# Shaping a minibinder for a bacterial DUF4365 protein

A phenylalanine on a β-strand marks this site on a bacterial DUF4365 domain-containing protein. Around it lie a tyrosine, a leucine and several prolines, fringed by charged residues. All structures and binding outcomes here come from computer prediction, and none has been measured.

Target sequence: MKASDATRKLSATQIGAIAENLIANELMIESKGRLSPFQPVADDDGIDVLIYDKDTGKAVPIQIKARTNTVRKRGSTERGNIAHFIIKKSTHRNDRHALLLCVLLSPDLRSTQRAWLMPLNALHDLATVRESTYVVRASKLTSSNDKYKKFRCENIAEISRLLIRYFEGECLPNTHFNFQAR

Starting binder, 72 residues: SEAKRRQRREDVALLKERLEELLAAGRITPEVKARILEEGTKIAPAIVETGANVDGRALVRLITAKLTREFQ

Predicted starting complex, target first:
Amino acid sequence: MKASDATRKLSATQIGAIAENLIANELMIESKGRLSPFQPVADDDGIDVLIYDKDTGKAVPIQIKARTNTVRKRGSTERGNIAHFIIKKSTHRNDRHALLLCVLLSPDLRSTQRAWLMPLNALHDLATVRESTYVVRASKLTSSNDKYKKFRCENIAEISRLLIRYFEGECLPNTHFNFQAR
Amino acid sequence: SEAKRRQRREDVALLKERLEELLAAGRITPEVKARILEEGTKIAPAIVETGANVDGRALVRLITAKLTREFQ
Repeated sequence: MKASDATRKLSATQIGAIAENLIANELMIESKGRLSPFQPVADDDGIDVLIYDKDTGKAVPIQIKARTNTVRKRGSTERGNIAHFIIKKSTHRNDRHALLLCVLLSPDLRSTQRAWLMPLNALHDLATVRESTYVVRASKLTSSNDKYKKFRCENIAEISRLLIRYFEGECLPNTHFNFQAR
Repeated sequence: SEAKRRQRREDVALLKERLEELLAAGRITPEVKARILEEGTKIAPAIVETGANVDGRALVRLITAKLTREFQ
């Protein structure tokens, strides 16, 4: 076996594509076909999937960020529990309501460990704001009371239920955002 | 608005055009074409209303490809 074969690993682009496909497939499964994902071609505004709800006839664009690793909390000697996501500011538009789905995948890329589903336009108030990016640092621990706790989802089944409630006009639990599907 | 109504009409026309191509190519049946037209005329405006930057021809190809797989 060549040395390159022994050290072969997936690129960041391949991991992102795997995450998008996993999430789209799992949303169809968990919603029993009610949620219908569309992956737009040549869309350079950061939207990775459009979720159409067959029952309400509404859709929502979703930006997906996926990681497999966590980092240490600053100043801690314990194992890292912080999922670290970087989002470009260029994807926000006043005439569009979009969601951000941050996902921490299992190391084998076959399942989710944790996810966070939030309105994309909430990042300015929640995230660390840099010149051209937002930085989301969220704890994967269910015991954490970090500022992203209210967006935390255990699995894709929970995301599916939240999306359905969102399409049906409900406010998401433990949030005050009034983000209605169009 | 008139701009939104015009876009809807244009997207429907593109959808019909694409479906005729698929029918002529033997890729769908008349029954599947009718189902795709009915559902696609609901889906296209829903996606446009999100503000996603998807041109009409790309949108129609996404919709027809997906619904062809679902209905056949």

In the binder's second helix, Ile43, Ala46 and Ile47 cover target Phe38 and Tyr52, while Thr50 rests on target Ala59 and Pro61. In its third helix, Leu62 meets target Pro40, Lys66 lies against target Ser36 and Phe38, and Glu70 forms a salt bridge with target Lys54.

Every substitution is in the binder. Each mutant is built on and compared with the current lead, the best design so far, beginning with the starting binder.

## 1. What does Ala52→Tyr + Lys66→Trp do?

The pair is predicted to be very harmful. Binder Ala52 only grazes target Leu50 and Arg96, while Lys66 hydrogen-bonds to the backbone of target Pro37. The mutant has no reliable placement on the target. Two large rings may crowd the interface, but their effects cannot be separated.

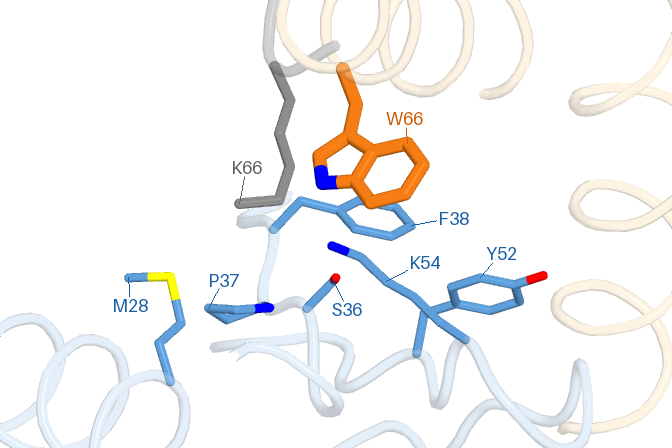
Lys66→Trp near target Ser36, Pro37 and Phe38, with the old side chain gray, the new one orange and target residues blue. These views use one predicted model apiece and draw its polar contacts as dashes; the text counts only contacts that most of the models share.

## 2. How does Glu49→Ala fare?

It is predicted to be strongly harmful. Binder Glu49, in the second helix, merely brushes target Arg182, yet the alanine mutant cannot be docked with confidence. So faint a contact does not explain the loss.

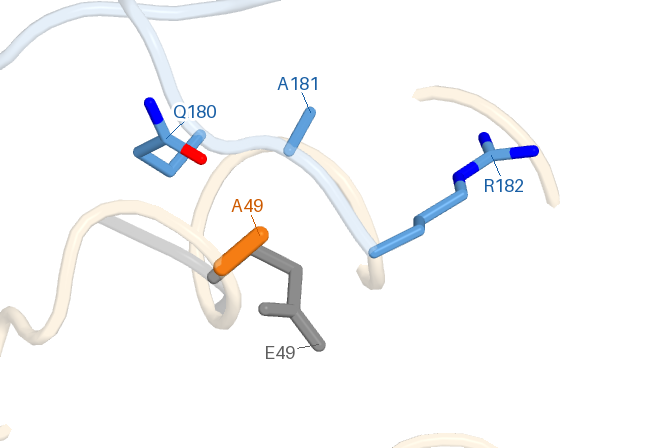
Glu49→Ala with target Gln180, Ala181 and Arg182.

## 3. What follows from Ile43→Lys + Leu62→Glu?

A severely harmful effect is predicted. Binder Ile43 sits against target Phe38 and Tyr52, and Leu62 against target Pro40. With both charged, no dependable complex emerges, plausibly because charges give up water at a high cost on a nonpolar surface.

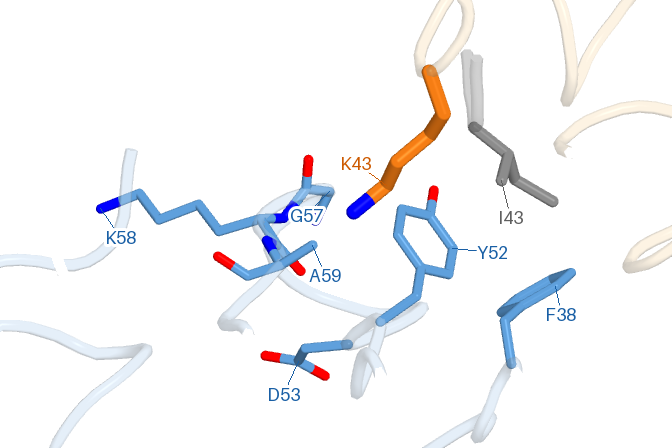
Ile43→Lys, overlaid on the earlier pose, near target Phe38 and Tyr52.

## 4. What is the effect of Gln72→Asn?

This substitution is predicted to be very harmful. The binder's last residue has no lasting contact with the target, yet shortening it leaves the binding arrangement uncertain. The contacts offer no reason.

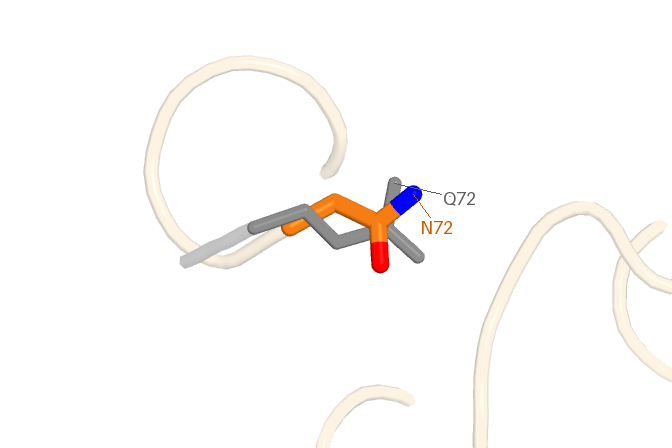
Gln72→Asn, overlaid on the earlier pose, with no target residue near enough to draw.

## 5. How does Ile43→Leu + Glu49→Gln compare?

The prediction is strongly harmful, with no trustworthy docking. Leucine keeps binder position 43 nonpolar but changes the shape offered to target Phe38 and Tyr52. Glutamine removes a charge near target Arg182. Either could be responsible.

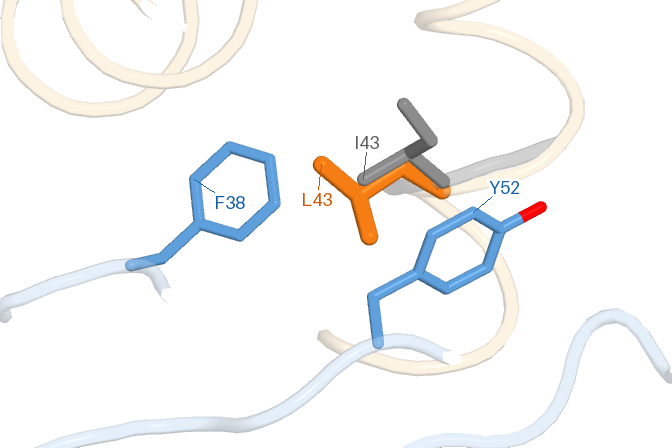
Ile43→Leu, overlaid on the earlier pose, beside target Phe38 and Tyr52.

## 6. What comes of Glu49→Tyr + Leu62→Phe?

Together they are predicted to be very harmful, and the binder finds no clear placement. A phenyl ring may fit target Pro40 less well than leucine does, but the other Glu49 mutants so far also fare badly, so the cause is open.

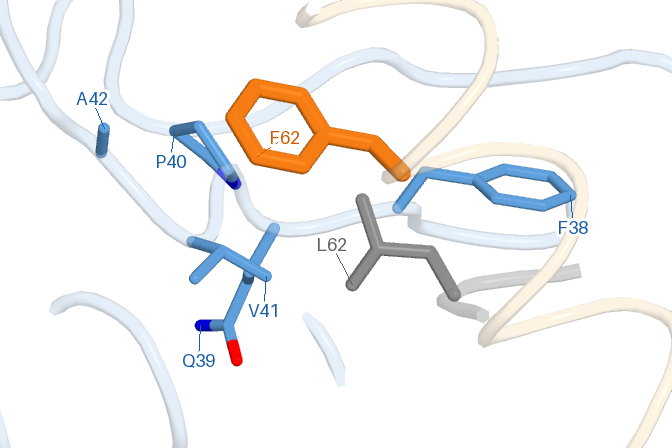
Leu62→Phe near target Phe38, Pro40 and Val41.

## 7. What does Ala52→Val change?

It is predicted to be helpful, and the mutant becomes the current lead. In the binder's loop, valine nestles against target Leu50 and Pro61, where alanine hardly reached the surface. Its extra methyl groups probably fill a small nonpolar gap. Binder Leu62 also gains contact with target Phe38.

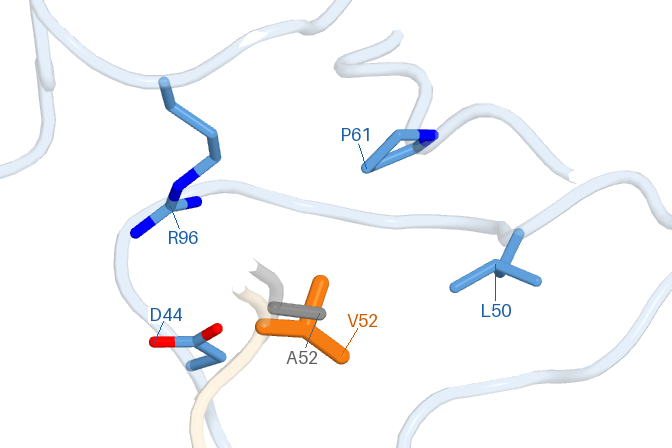
Ala52→Val with target Leu50, Pro61 and Arg96.

## 8. How does Val52→Asn fare?

Asparagine is predicted to be severely harmful, leaving no reliable complex. It is close to valine in size, but target Leu50 and Pro61 offer its amide no side-chain hydrogen bonds. This suggests that nonpolar character matters here. Val52 stays.

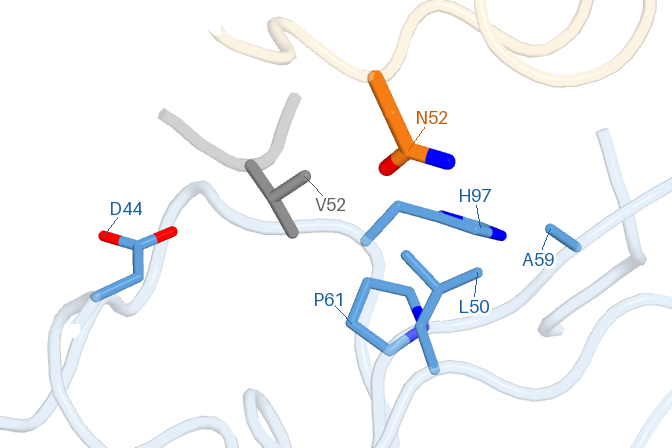
Val52→Asn, overlaid on the earlier pose, near target Leu50 and Pro61.

## 9. What happens with Ile47→Val?

The change is predicted to be very harmful. In the current lead, binder Ile47 leans on target Leu50. With one carbon fewer, the docking becomes uncertain, perhaps because valine cannot reach far enough.

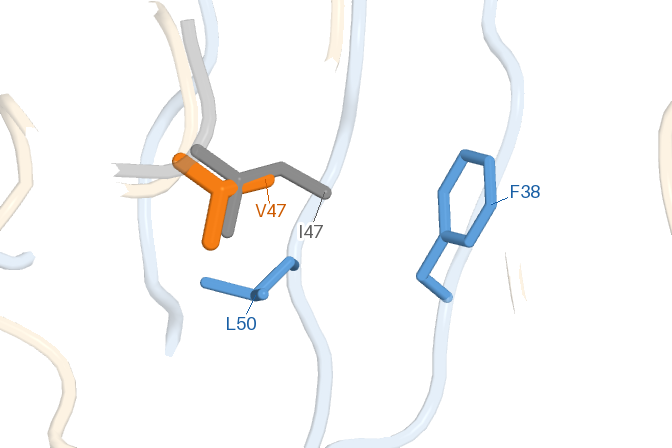
Ile47→Val beside target Phe38 and Leu50.

## 10. What is the result of Ala46→Leu + Asn53→Arg?

The combination is predicted to be strongly harmful, with no convincing bound arrangement. Binder Ala46 lies against target Tyr52, where leucine may lack room. Loop residue Asn53 only skims target Asp44. This mutant cannot apportion the blame.

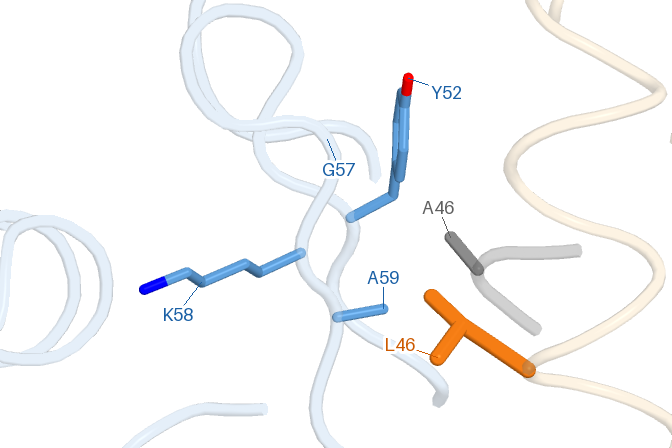
Ala46→Leu near target Tyr52, Lys58 and Ala59.

## 11. What does Ile43→Ala + Ala44→Ile do?

This pair is predicted to be very harmful. Binder Ala43 still touches target Tyr52 but loses Phe38, and position 44 makes no lasting target contact either way. Binder Glu39 gains contacts with target Tyr52 and Lys54, apparently too little to offset the lost nonpolar packing.

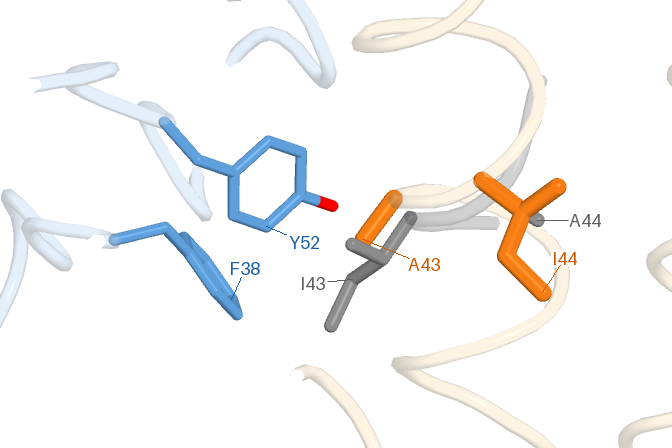
Ile43→Ala + Ala44→Ile with target Phe38 and Tyr52.

## 12. How does Ile47→Met + Leu62→Thr compare?

It is predicted to be harmful. Binder Met47 spreads beyond target Leu50 to Phe38 and Tyr52. However, Thr62 trades target Phe38 for Val41, and binder Lys66 slips off target Ser36. A smaller, more polar residue at 62 may cost more than methionine adds, though neither is tested alone.

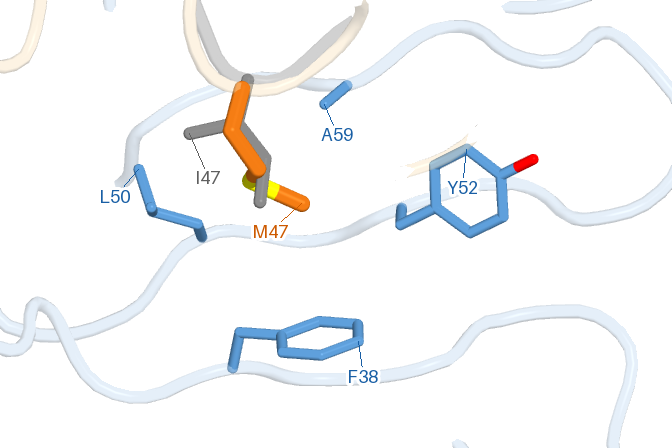
Ile47→Met among target Phe38, Leu50 and Tyr52.

## 13. What follows from Glu49→Ala + Asn53→Arg?

The pair is predicted to be helpful and joins Val52 in the current lead. Binder Arg53 makes a backbone hydrogen bond with target Asp45 and lies against target Arg93, despite their like charges. Ala49 just grazes target Arg182. Binder Gly51 gains a backbone hydrogen bond with target Arg93, and Ala46 reaches target Lys58.

A better-anchored loop may explain the gain. Both substitutions appear in earlier harmful mutants, so context evidently matters, and neither earns sole credit.

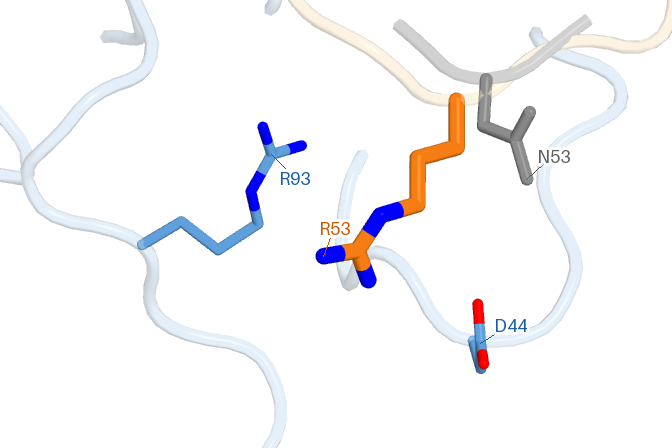
Asn53→Arg with target Asp44 and Arg93.

## 14. What comes of Gly51→Gln + Ala58→Gly?

A strongly harmful outcome is predicted, without a dependable placement. Binder Gly51 may allow the loop shape that bonds to target Arg93. Glycine at 58 removes the methyl group touching target Val41 and may loosen the third helix. Either change could suffice.

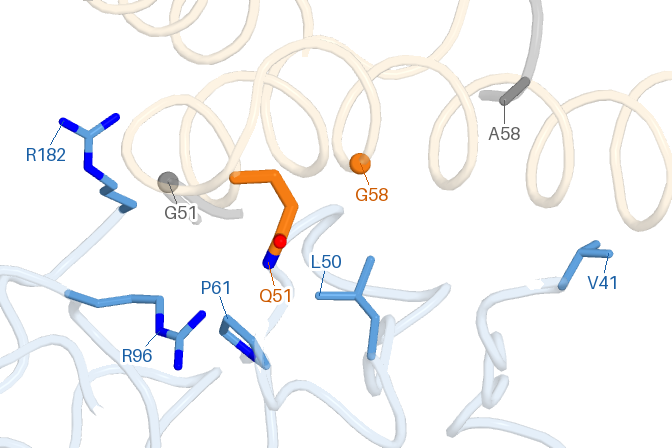
Gly51→Gln + Ala58→Gly with target Val41, Leu50, Pro61 and Arg96.

## 15. How does Arg53→Pro + Lys66→Gln fare?

These substitutions are predicted to be helpful, and both enter the current lead. Binder Pro53 rests on target Asp45, replacing a backbone hydrogen bond and ending the like-charge encounter with target Arg93. Gln66 lies against target Pro37 and Phe38, without lysine's hydrogen bond.

Elsewhere in the binder, Val52 reaches target Ile47, Glu70 hydrogen-bonds to target Ser36, and Leu62 shifts from target Phe38 to Pro40. Gly51 loses its bond to target Arg93. A stiffer loop and less repulsion are plausible gains, but neither substitution is isolated.

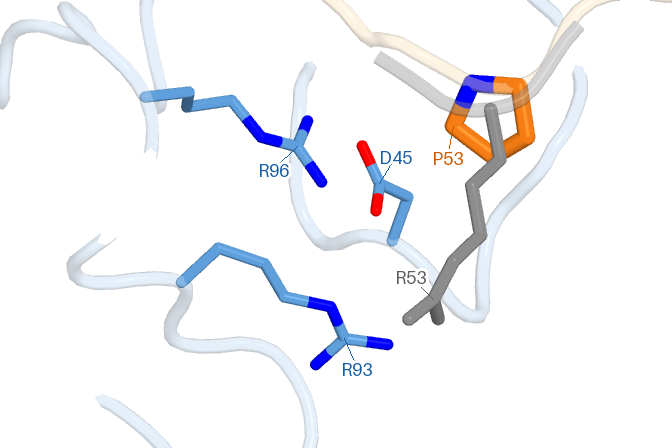
Arg53→Pro near target Asp45, Arg93 and Arg96.

## 16. What is the effect of Ala46→Ile?

Isoleucine is predicted to be very harmful, and the complex is no longer placed with confidence. Binder Ala46 sits directly against target Tyr52. Together with the earlier leucine mutant, this suggests there is room for only a small side chain.

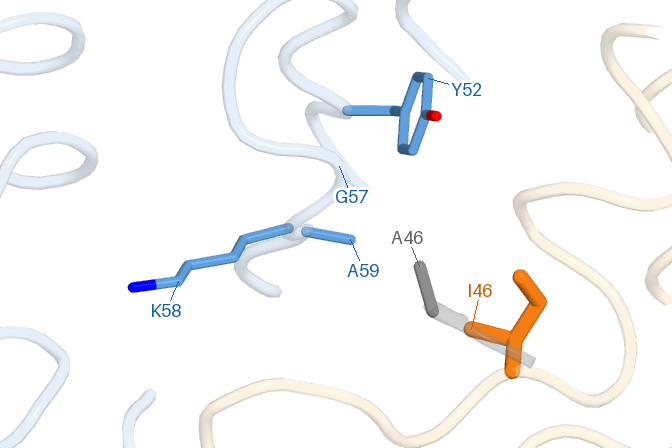
Ala46→Ile, overlaid on the earlier pose, near target Tyr52, Lys58 and Ala59.

## The best design

Mutant 15 is best overall, carrying Glu49→Ala + Ala52→Val + Asn53→Pro + Lys66→Gln relative to the start. It is predicted to bind far better than the starting design, with a confidently modelled interface.

Final binder: SEAKRRQRREDVALLKERLEELLAAGRITPEVKARILEEGTKIAPAIVATGVPVDGRALVRLITAQLTREFQ

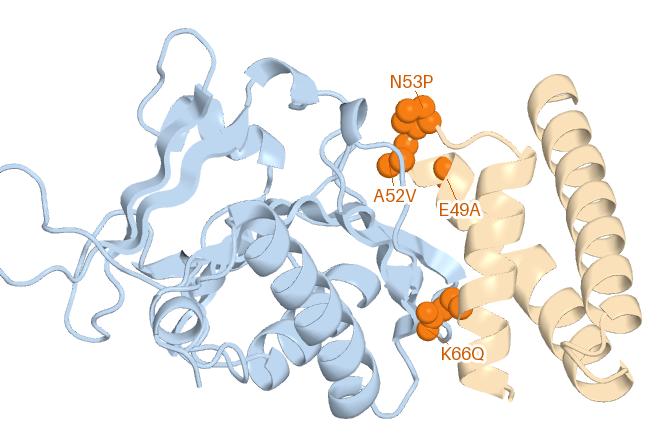
The whole final complex, with the target pale blue, the binder pale orange and side chains that differ from the start as orange spheres.

## What this target wants

The predictions favor a closely fitted nonpolar face: isoleucine at binder position 43 over target Phe38 and Tyr52, small alanine at 46 against Tyr52, isoleucine at 47 by Phe38, and leucine at 62 on Pro40. Valine at 52, against target Leu50 and Pro61, is the only substitution predicted to help on its own.

At the rim, they favor binder Pro53 by target Asp45 together with Gln66 by target Pro37 and Phe38. Binder Thr50, on target Leu50, Ala59 and Pro61, and Glu70, paired with target Lys54, also carry the interface but are never varied.

The predictions argue against bulk at binder position 46, a polar side chain at 52 and shortening at 47. From paired substitutions only, they also discourage replacing Ile43 or Leu62, especially with charged residues. Even peripheral changes can be costly, so each needs checking in the design that will carry it.